# Design review: an antibody Fv against a Brucella pterin dehydratase

The target is the putative pterin-4-alpha-carbinolamine dehydratase of Brucella melitensis biotype 2.

Target sequence: MARNRLTESEMNEALRALDGWQKVDGREAITRSFKFKDFSTAFGFMAQAALYAEKLDHHPEWFNAYNRVDVTLATHSENGVTELDIKMARKMNAIAG

Starting Fv, with heavy and light chains each numbered sequentially: VH: QVQLVQSGAEVKKPGSSVKVSCKASGGTFSNYLIHWVRQAPGQGLEWMGIISPKYGMAYYNQRFKGRVTITADESTSTAYMELSSLRSEDTAVYYCARFGVDDDGALIVDVWGQGTLVTVSS VL: DIVMTQTPLSLSVTPGQPASISCRSSQSLLNSEAWLLFHWYLQKPGQSPQLLIYEASNRFSGVPDRFSGSGSGTDFTLKISRVEAEDVGVYYCMQDPGGLLTFGQGTKLEIK

A model of the two together, with the target as the first chain:
């Protein structure tokens, strides 16, 4: 899997196709907050995303409070956002429905 | 390659509890989740809940909340579903099913146990 | 709650003829990749359910190419181009948004 850091132009174009994701202010990362019906649904989202993250060997920074899951994606080894972060974001959007 | 083998059929009295086991072989047990699904005679499939064996966390269909407890034991590669306060309406075949990631990254429920018939009768 | 409605509930087909089963979700998945959450299962008589089609259109390993799936949004279709005796059983659609499994009520396929 290619892990090259995206250029600013490449990242902006990728974000146009990623509903709900945006750049983190002051950091080379992307973020989205997901809201669910209840805790059980939020946990189910996290469990599915974790399976995919483990397969991809690329893990989100996130936290959960009741029905909310806040996700931040970055590739620390590249000190920025890579296509792995985009793949993860796209899968998380699909899981959330 | 991955197989799920469930415990045998049970006959129970109303008001009692049943605990069905689901032993996995093949693959790495902590790398997938286990769903529980039941099917009453002549009826469709009804989802009961799911567990992550790696984290020991389960979540449930709200219709069963308070009566179902799902657990897992990584050392024996076994998941369990316990249903309490049994009623005749709980007579069903209970299935465990693996939720995992295939080689292409798809999230799928692809392996099912053989099913465990639980009969609740006076 | 999401309700998955299958049509028809029962289907009697002459061997060699085509069959089509529809599944409609009560809620639209607004994600452009909503089909990733949609799957089909076959439960043959006396057996556990088995995965048939995943992510709306992909045949699972060992599934004959006479089976095909399509659809998006709220409407999904399973087609069998030429029904064979081994295809008898109950077909279920399923969606798993947020990790919650919701099954359709099932479509029983019989040979006429």
């Amino acid at each position: 899997m290619a892990r090259n850091r995206l250029t600013e132009s490449e990242m902006n174009e990728a974000l146009r196709a990623l509903d709900g994701w945006q750049k983190v202010d002051g950091r080379e990362a992307i973020t989205r907050s997901f809201k669910f019906k209840d805790f059980s649904t939020a946990f189910g989202f996290m469990a599915q995303a974790a399976l995919y993250a483990e397969k991809l060997d690329h893990h989100p920074e996130w936290f959960n409070a009741y029905n909310r899951v806040d996700v931040t994606l970055a590739t620390h080894s590249e000190n920025g956002v890579t296509e792995l972060d985009i793949k993860m974001a796209r899968k998380m959007n699909a899981i959330a429905g | 390659q991955v197989q799920l083998v469930q415990s045998g059929a049970e006959v129970k009295k109303p008001g009692s509890s049943v605990k069905v086991s689901c032993k996995a072989s093949g693959g790495t047990f902590s790398n997938y989740l286990i769903h529980w699904v039941r099917q009453a005679p002549g009826q469709g499939l009804e989802w009961m809940g799911i567990i992550s064996p790696k984290y020991g966390m389960a979540y449930y269909n709200q219709r069963f909340k308070g009566r179902v407890t799902i657990t897992a034991d990584e050392s024996t590669s076994t998941a369990y579903m316990e249903l309490s306060s049994l009623r005749s309406e709980d007579t069903a075949v209970y299935y465990c099913a693996r939720f995992g990631v295939d080689d292409d990254g798809a999230l799928i429920v692809d392996v099912w146990g053989q099913g465990t018939l639980v009969t609740v009768s006076s | 709650d999401i309700v998955m409605t299958q049509t028809p509930l029962s289907l009697s087909v002459t061997p060699g003829q085509p069959a089509s089963i529809s599944c409609r979700s009560s809620q639209s998945l607004l994600n452009s990749e909503a089909w990733l959450l949609f799957h089909w299962y076959l439960q043959k008589p006396g057996q556990s359910p088995q995965l048939l089609i995943y992510e709306a259109s992909n045949r699972f390993s060992g599934v004959p190419d006479r089976f095909s799936g399509s659809g998006s949004g709220t409407d999904f279709t399973l087609k069998i181009s030429r029904v064979e005796a081994e295809d008898v059983g109950v077909y279920y659609c399923m969606q798993d948004p947020g990790g919650l499994l919701t099954f359709g009520q099932g479509t029983k396929l019989e040979i006429k």

Nothing here is measured in a lab: every structure and every effect is a computational prediction.

## Round 1: heavy Asp102→Asn

Heavy Asp102→Asn, in CDR-H3, leaves the predicted complex as poor as it starts. The mutation removes a negative charge while keeping the side chain's size. Neither version has a reliable placement on the target, so there are no contacts to compare, and the starting design stays.

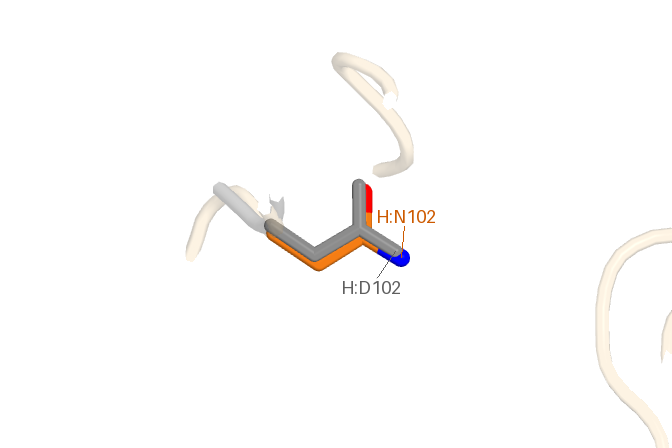
Heavy Asp102→Asn, with the old side chain in gray and the new in orange; target residues, blue in close-ups, are too distant to appear. Only one of the repeated predictions is pictured each time, with dashes for its possible hydrogen bonds; the description keeps to bonds found in a majority of the models.

## Round 2: heavy Phe99→Glu

With heavy Phe99→Glu, also in CDR-H3, the prediction is equally poor. Trading an aromatic ring for a carboxylate still gives no trustworthy binding mode, and the phenylalanine is retained.

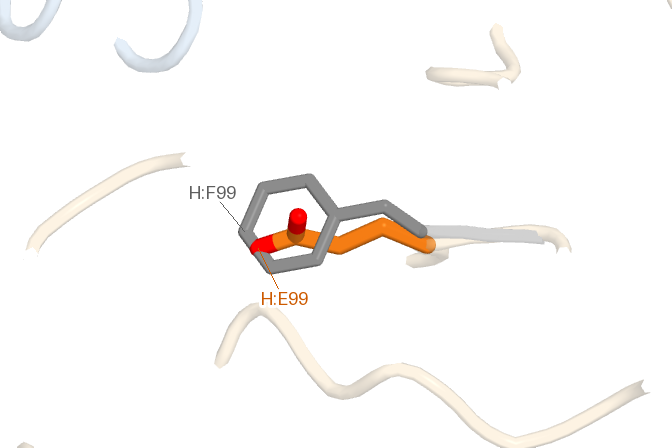
Heavy Phe99→Glu, with the old binder overlaid on the new pose and no target residue near enough to draw.

## Round 3: light Asp96→Ser

Light Asp96→Ser, in CDR-L3, is predicted to stabilize the complex and gives the best design so far. The Fv now adopts a defined position, yet the serine makes no consistent contact with the target. The benefit may be indirect, perhaps from removing a charge that is costly to bury or from letting the loop settle differently.

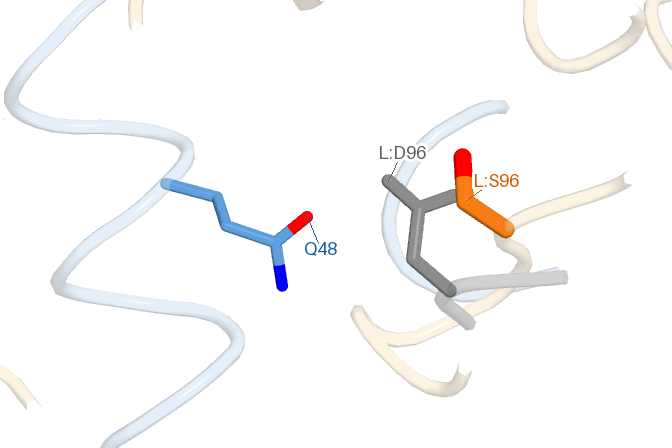
Light Asp96→Ser, shown with target Gln48.

## Round 4: heavy Gly100→Ile, heavy Gly105→Gln and light Leu37→Tyr

Heavy Gly100→Ile and Gly105→Gln in CDR-H3, together with light Leu37→Tyr in the framework, are predicted to destabilize the complex. Beforehand, heavy Gly100 grazes target Leu51, heavy Gly105 grazes target Tyr52 and Lys91, and light Leu37 rests on target Ala94. Afterward, the Fv can no longer be placed reliably. All three mutations add bulk, so crowding or lost loop flexibility is plausible, but none can be blamed alone. The set is dropped.

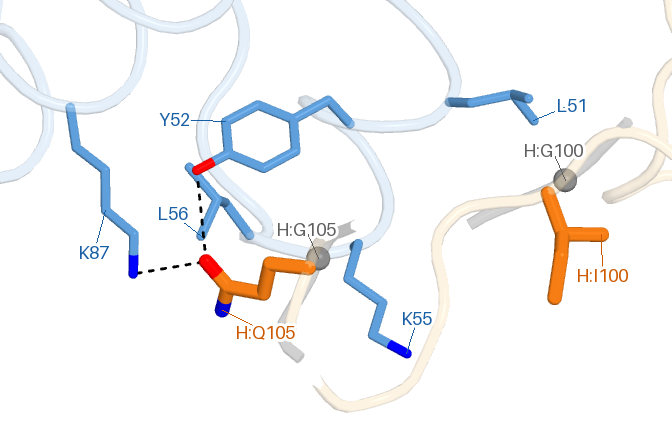
Heavy Gly105→Gln and Gly100→Ile, with target Leu51, Tyr52, Lys55, Leu56 and Lys87.

## Round 5: heavy Gly105→Leu

Heavy Gly105→Leu makes little difference to predicted stability. Where glycine hardly reaches the target, leucine lies against target Tyr52 and Lys55, and its backbone hydrogen-bonds to target Lys91. Heavy Ser52 and Tyr59 also gain packing against target Phe43. These added contacts do not explain the flat result, and the mutation is not adopted in this round.

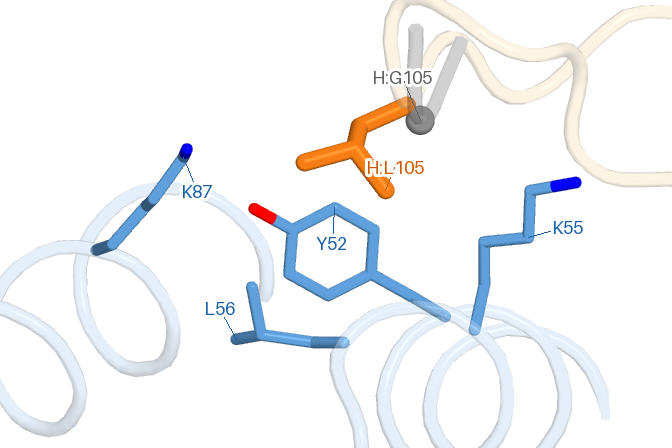
Heavy Gly105→Leu, with target Tyr52, Lys55, Leu56 and Lys87.

## Round 6: light Gly98→Gln

A more stable complex is predicted for light Gly98→Gln in CDR-L3, and the mutation is carried forward. Glycine offers only a main-chain hydrogen bond to the backbone of target Ile95. Glutamine keeps it, packs against target Phe36, Thr41 and Ala96, and adds a hydrogen bond to the Ala96 backbone. It probably suits this helix end because its methylenes cover nonpolar surface while its amide satisfies exposed backbone. Elsewhere, heavy Phe99 meets target Leu51 and light Glu33 meets target Ala94.

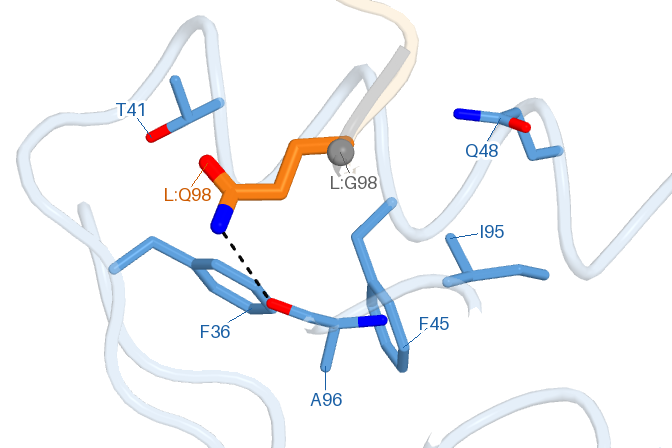
Light Gly98→Gln, with target Phe36, Thr41, Phe45, Gln48, Ile95 and Ala96.

## Round 7: heavy Asp102→Asn

Repeated on the best design so far, heavy Asp102→Asn is predicted to leave stability about the same. Either side chain only brushes target Lys55, which suggests that this charge contributes little. Heavy Phe99, Val101 and Leu107 lose some packing without an evident cost. Aspartate stays.

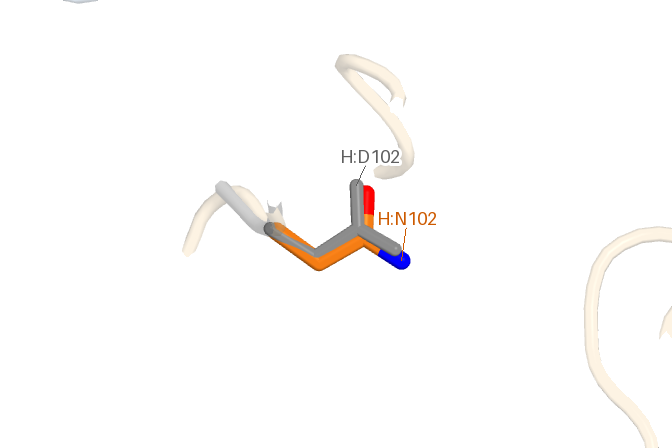
Heavy Asp102→Asn, with no target residue within drawing distance.

## Round 8: heavy Val101→Ile

Heavy Val101→Ile, in CDR-H3, is predicted to destabilize the complex and is set aside. Valine fits against Leu51, Tyr52 and Lys55 on a target helix, whereas isoleucine loses Leu51. Heavy Tyr55, Phe99 and Leu107 also lose packing, although the backbones of heavy Asp102 and Asp103 gain hydrogen bonds to target Lys55. The site seems snug enough that one extra carbon shifts the loop.

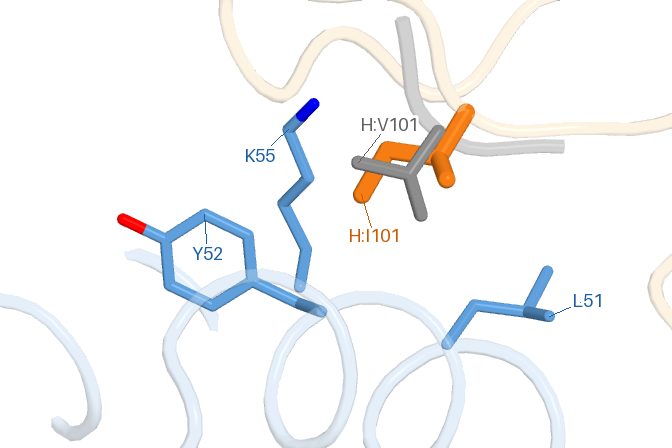
Heavy Val101→Ile, with target Leu51, Tyr52 and Lys55.

## Round 9: light Asn31→Thr

The prediction for light Asn31→Thr, in CDR-L1, is a less stable complex. Asparagine hydrogen-bonds to the backbone of target Asn93, while threonine merely leans against that residue, perhaps because its hydroxyl cannot reach as far. Heavy Met57, heavy Phe99 and light Glu33 lose packing too. New hydrogen bonds from heavy Tyr59 and light Leu30 apparently do not compensate, so asparagine is kept.

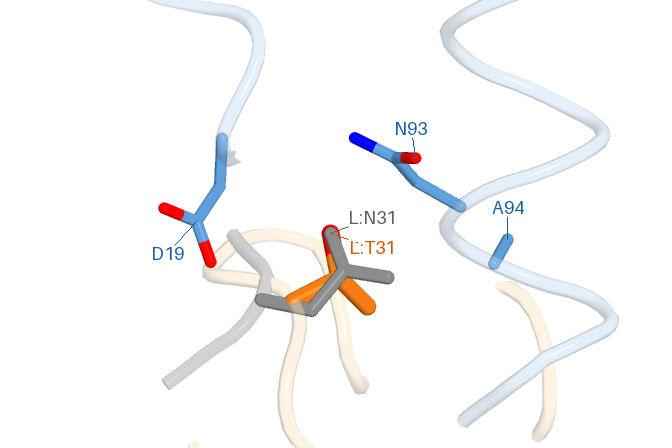
Light Asn31→Thr, with target Asp19, Asn93 and Ala94.

## Round 10: heavy Asp102→Trp

Predicted stability hardly moves with heavy Asp102→Trp. Even the large indole only skims target Lys55, as aspartate does, consistent with a position at the edge of the interface. Light Leu30 gains contact with target Gly97, while heavy Asp103 loses its salt bridge to target Lys55 and heavy Val101 leaves target Tyr52. These shifts may cancel out, and the mutation is not kept.

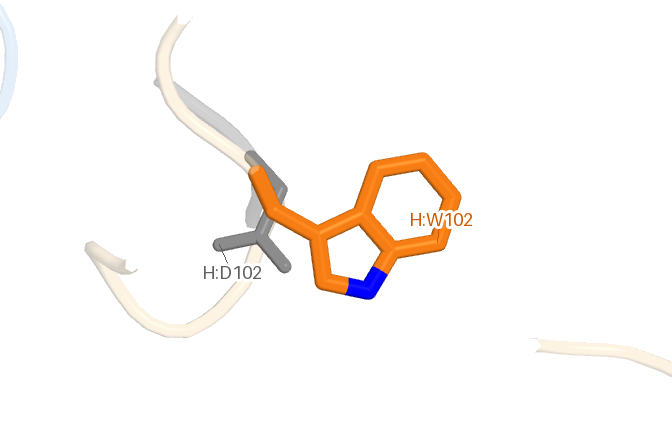
Heavy Asp102→Trp, with no target residue close enough to show.

## Round 11: light Leu100→Gln

Light Leu100→Gln, in CDR-L3, is predicted to be roughly neutral. Both residues make only glancing contact with target Thr41, so polarity probably matters little here. Hydrogen bonds appear from heavy Gln62 to target Lys37 and from light Asn31 to the backbone of target Gly97, while CDR-H3 gives up some packing. Leucine remains.

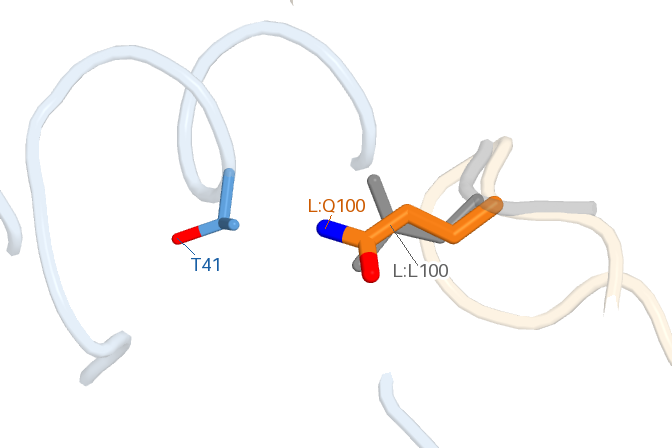
Light Leu100→Gln, shown with target Thr41.

## Round 12: light Leu36→Trp

The framework mutation light Leu36→Trp is predicted to destabilize the complex. Leucine sits on target Ala94, and tryptophan spreads further, onto target Arg90 and Lys91. However, light Glu33 loses its salt bridge to target Arg90 and its packing against Ala94, and heavy Val101 loses target Tyr52. The ring may displace interactions worth more than those it adds. It is not carried forward.

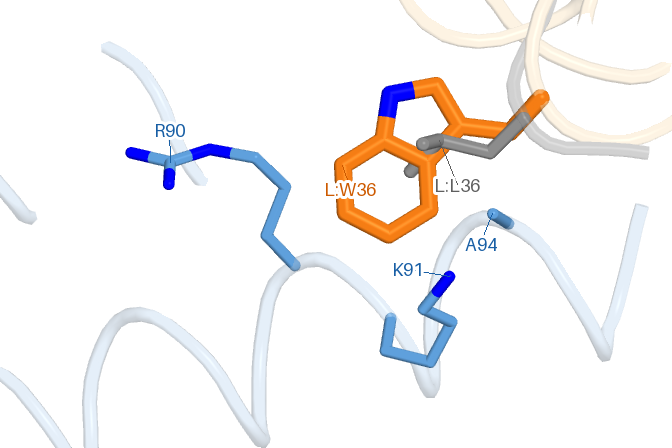
Light Leu36→Trp, with target Arg90, Lys91 and Ala94.

## Round 13: heavy Met57→Trp, heavy Gly105→His and light Leu29→Ser

Together, heavy Met57→Trp in CDR-H2, heavy Gly105→His in CDR-H3 and light Leu29→Ser in CDR-L1 are predicted to stabilize the complex. All three enter the best design so far.

Heavy Met57 lies against target Phe39 and Phe43. Tryptophan instead covers target Phe43 and Gly44 and hydrogen-bonds to both the side chain and backbone of target Ser40. A helical glycine leaves a shallow patch that may suit a flat ring.

Heavy His105 keeps the backbone hydrogen bond to target Lys91 that glycine makes by this stage. It adds packing against target Tyr52, Leu56 and Lys87, plus a hydrogen bond to Lys87. Light Ser29 gives up leucine's contact with target Gly97 and finds no lasting replacement. This round alone cannot apportion the gain.

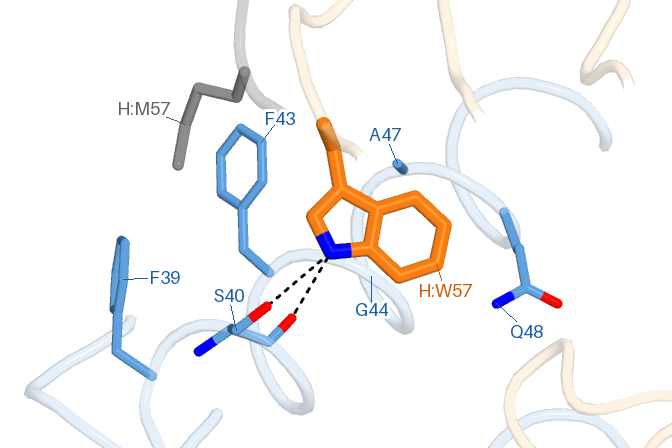
Heavy Met57→Trp, with target Phe39, Ser40, Phe43, Gly44, Ala47 and Gln48.

## Round 14: heavy Trp57→Met, Asp102→Asn and His105→Leu

Combining heavy Trp57→Met, Asp102→Asn and His105→Leu is predicted to destabilize the complex, and the set is discarded. Methionine returns to target Phe39 and Phe43 without the hydrogen bonds to Ser40, and nearby heavy Tyr55 loses target Phe43, Ala47 and Ala50. Heavy Asn102, like aspartate, scarcely meets target Lys55. Heavy Leu105 exchanges histidine's contacts with target Leu56 and Lys87 for packing against Lys55. New contacts from heavy Leu33, Tyr59 and Gln62 apparently fail to offset the losses.

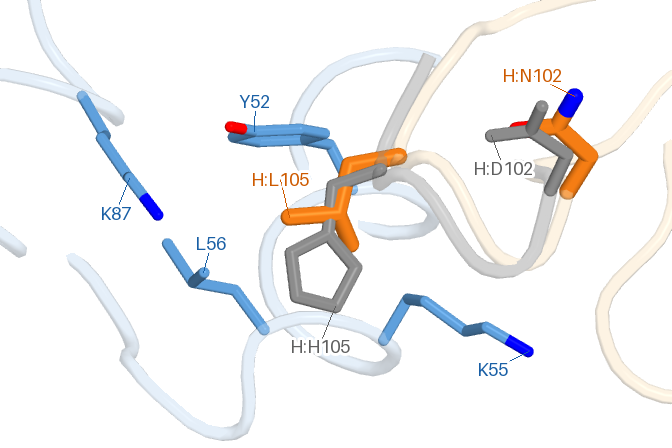
Heavy His105→Leu and Asp102→Asn, with target Tyr52, Lys55, Leu56 and Lys87.

## Round 15: heavy His105→Leu

On its own, heavy His105→Leu is predicted to stabilize the complex, and it is kept. Leucine preserves the packing against target Tyr52 and the backbone hydrogen bond to target Lys91, releases target Leu56 and Lys87, and gains target Lys55. A nonpolar side chain may fit better against the tyrosine ring and the lysine's hydrocarbon stem. Yet leucine only matches glycine in round 5, so either the surrounding mutations matter or histidine carries a cost that its contacts do not reveal.

This variant differs from that of round 14 only at heavy positions 57 and 102. Since heavy Asp102→Asn is neutral in round 7, losing heavy Trp57 is the likeliest cause of that setback.

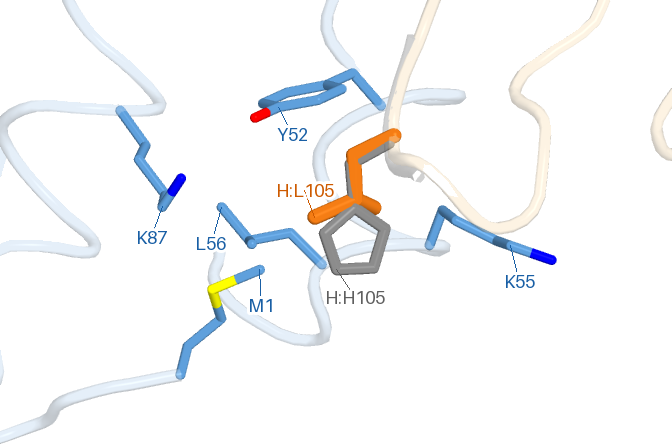
Heavy His105→Leu, with target Met1, Tyr52, Lys55, Leu56 and Lys87.

## The resulting design

The best design overall comes from round 15: VH: QVQLVQSGAEVKKPGSSVKVSCKASGGTFSNYLIHWVRQAPGQGLEWMGIISPKYGWAYYNQRFKGRVTITADESTSTAYMELSSLRSEDTAVYYCARFGVDDDLALIVDVWGQGTLVTVSS VL: DIVMTQTPLSLSVTPGQPASISCRSSQSSLNSEAWLLFHWYLQKPGQSPQLLIYEASNRFSGVPDRFSGSGSGTDFTLKISRVEAEDVGVYYCMQSPQGLLTFGQGTKLEIK

It carries heavy Met57→Trp and Gly105→Leu, with light Leu29→Ser, Asp96→Ser and Gly98→Gln. Its predicted complex is far more favorable than the starting one, although confidence in the interface is only moderate.

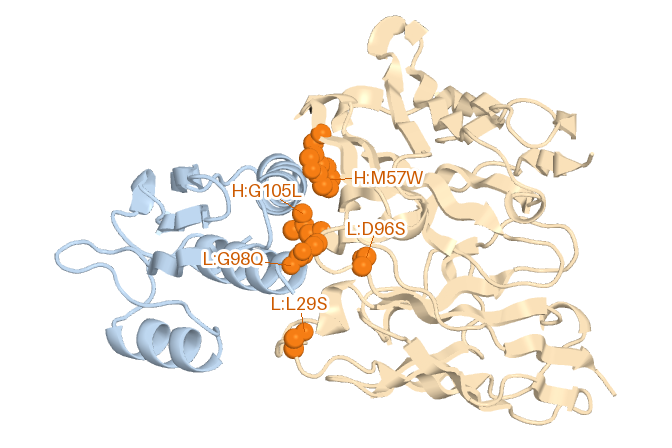
The whole final complex, with the target in pale blue, the binder in pale orange and side chains that differ from the start as orange spheres.

## What this target wants from a binder

The predictions favor a binder that spans two helical stretches of the target. Along target Ser40 to Lys55, they favor aromatic CDR-H2 residues: heavy Trp57 over target Ser40, Phe43 and Gly44, flanked by heavy Tyr55 and Tyr59. Further along, aliphatic heavy Leu33, Val101 and Leu105 cover target Leu51, Tyr52 and Lys55, while heavy Asp103 pairs with that lysine's charge.

Along target Arg90 to Ala96, the favored design uses amides to reach backbone, from light Asn31 to target Asn93 and from light Gln98 to target Ala96. Acidic light Glu33 and Glu55 pair with target Arg90 and Lys91, respectively, though neither is tested by mutation. Light Leu36 and Leu37 cover target Ala94, and heavy Leu107 covers target Lys91 and Ile95.

The predictions argue against aspartate at light 96, where small, neutral serine fares better, and against threonine at light 31. They also discourage extra bulk in the form of isoleucine at heavy 101 or tryptophan at light 36. The mutations tried at heavy 102 and light 100 offer no predicted gain, and added contacts deserve caution whenever they come at a neighbor's expense.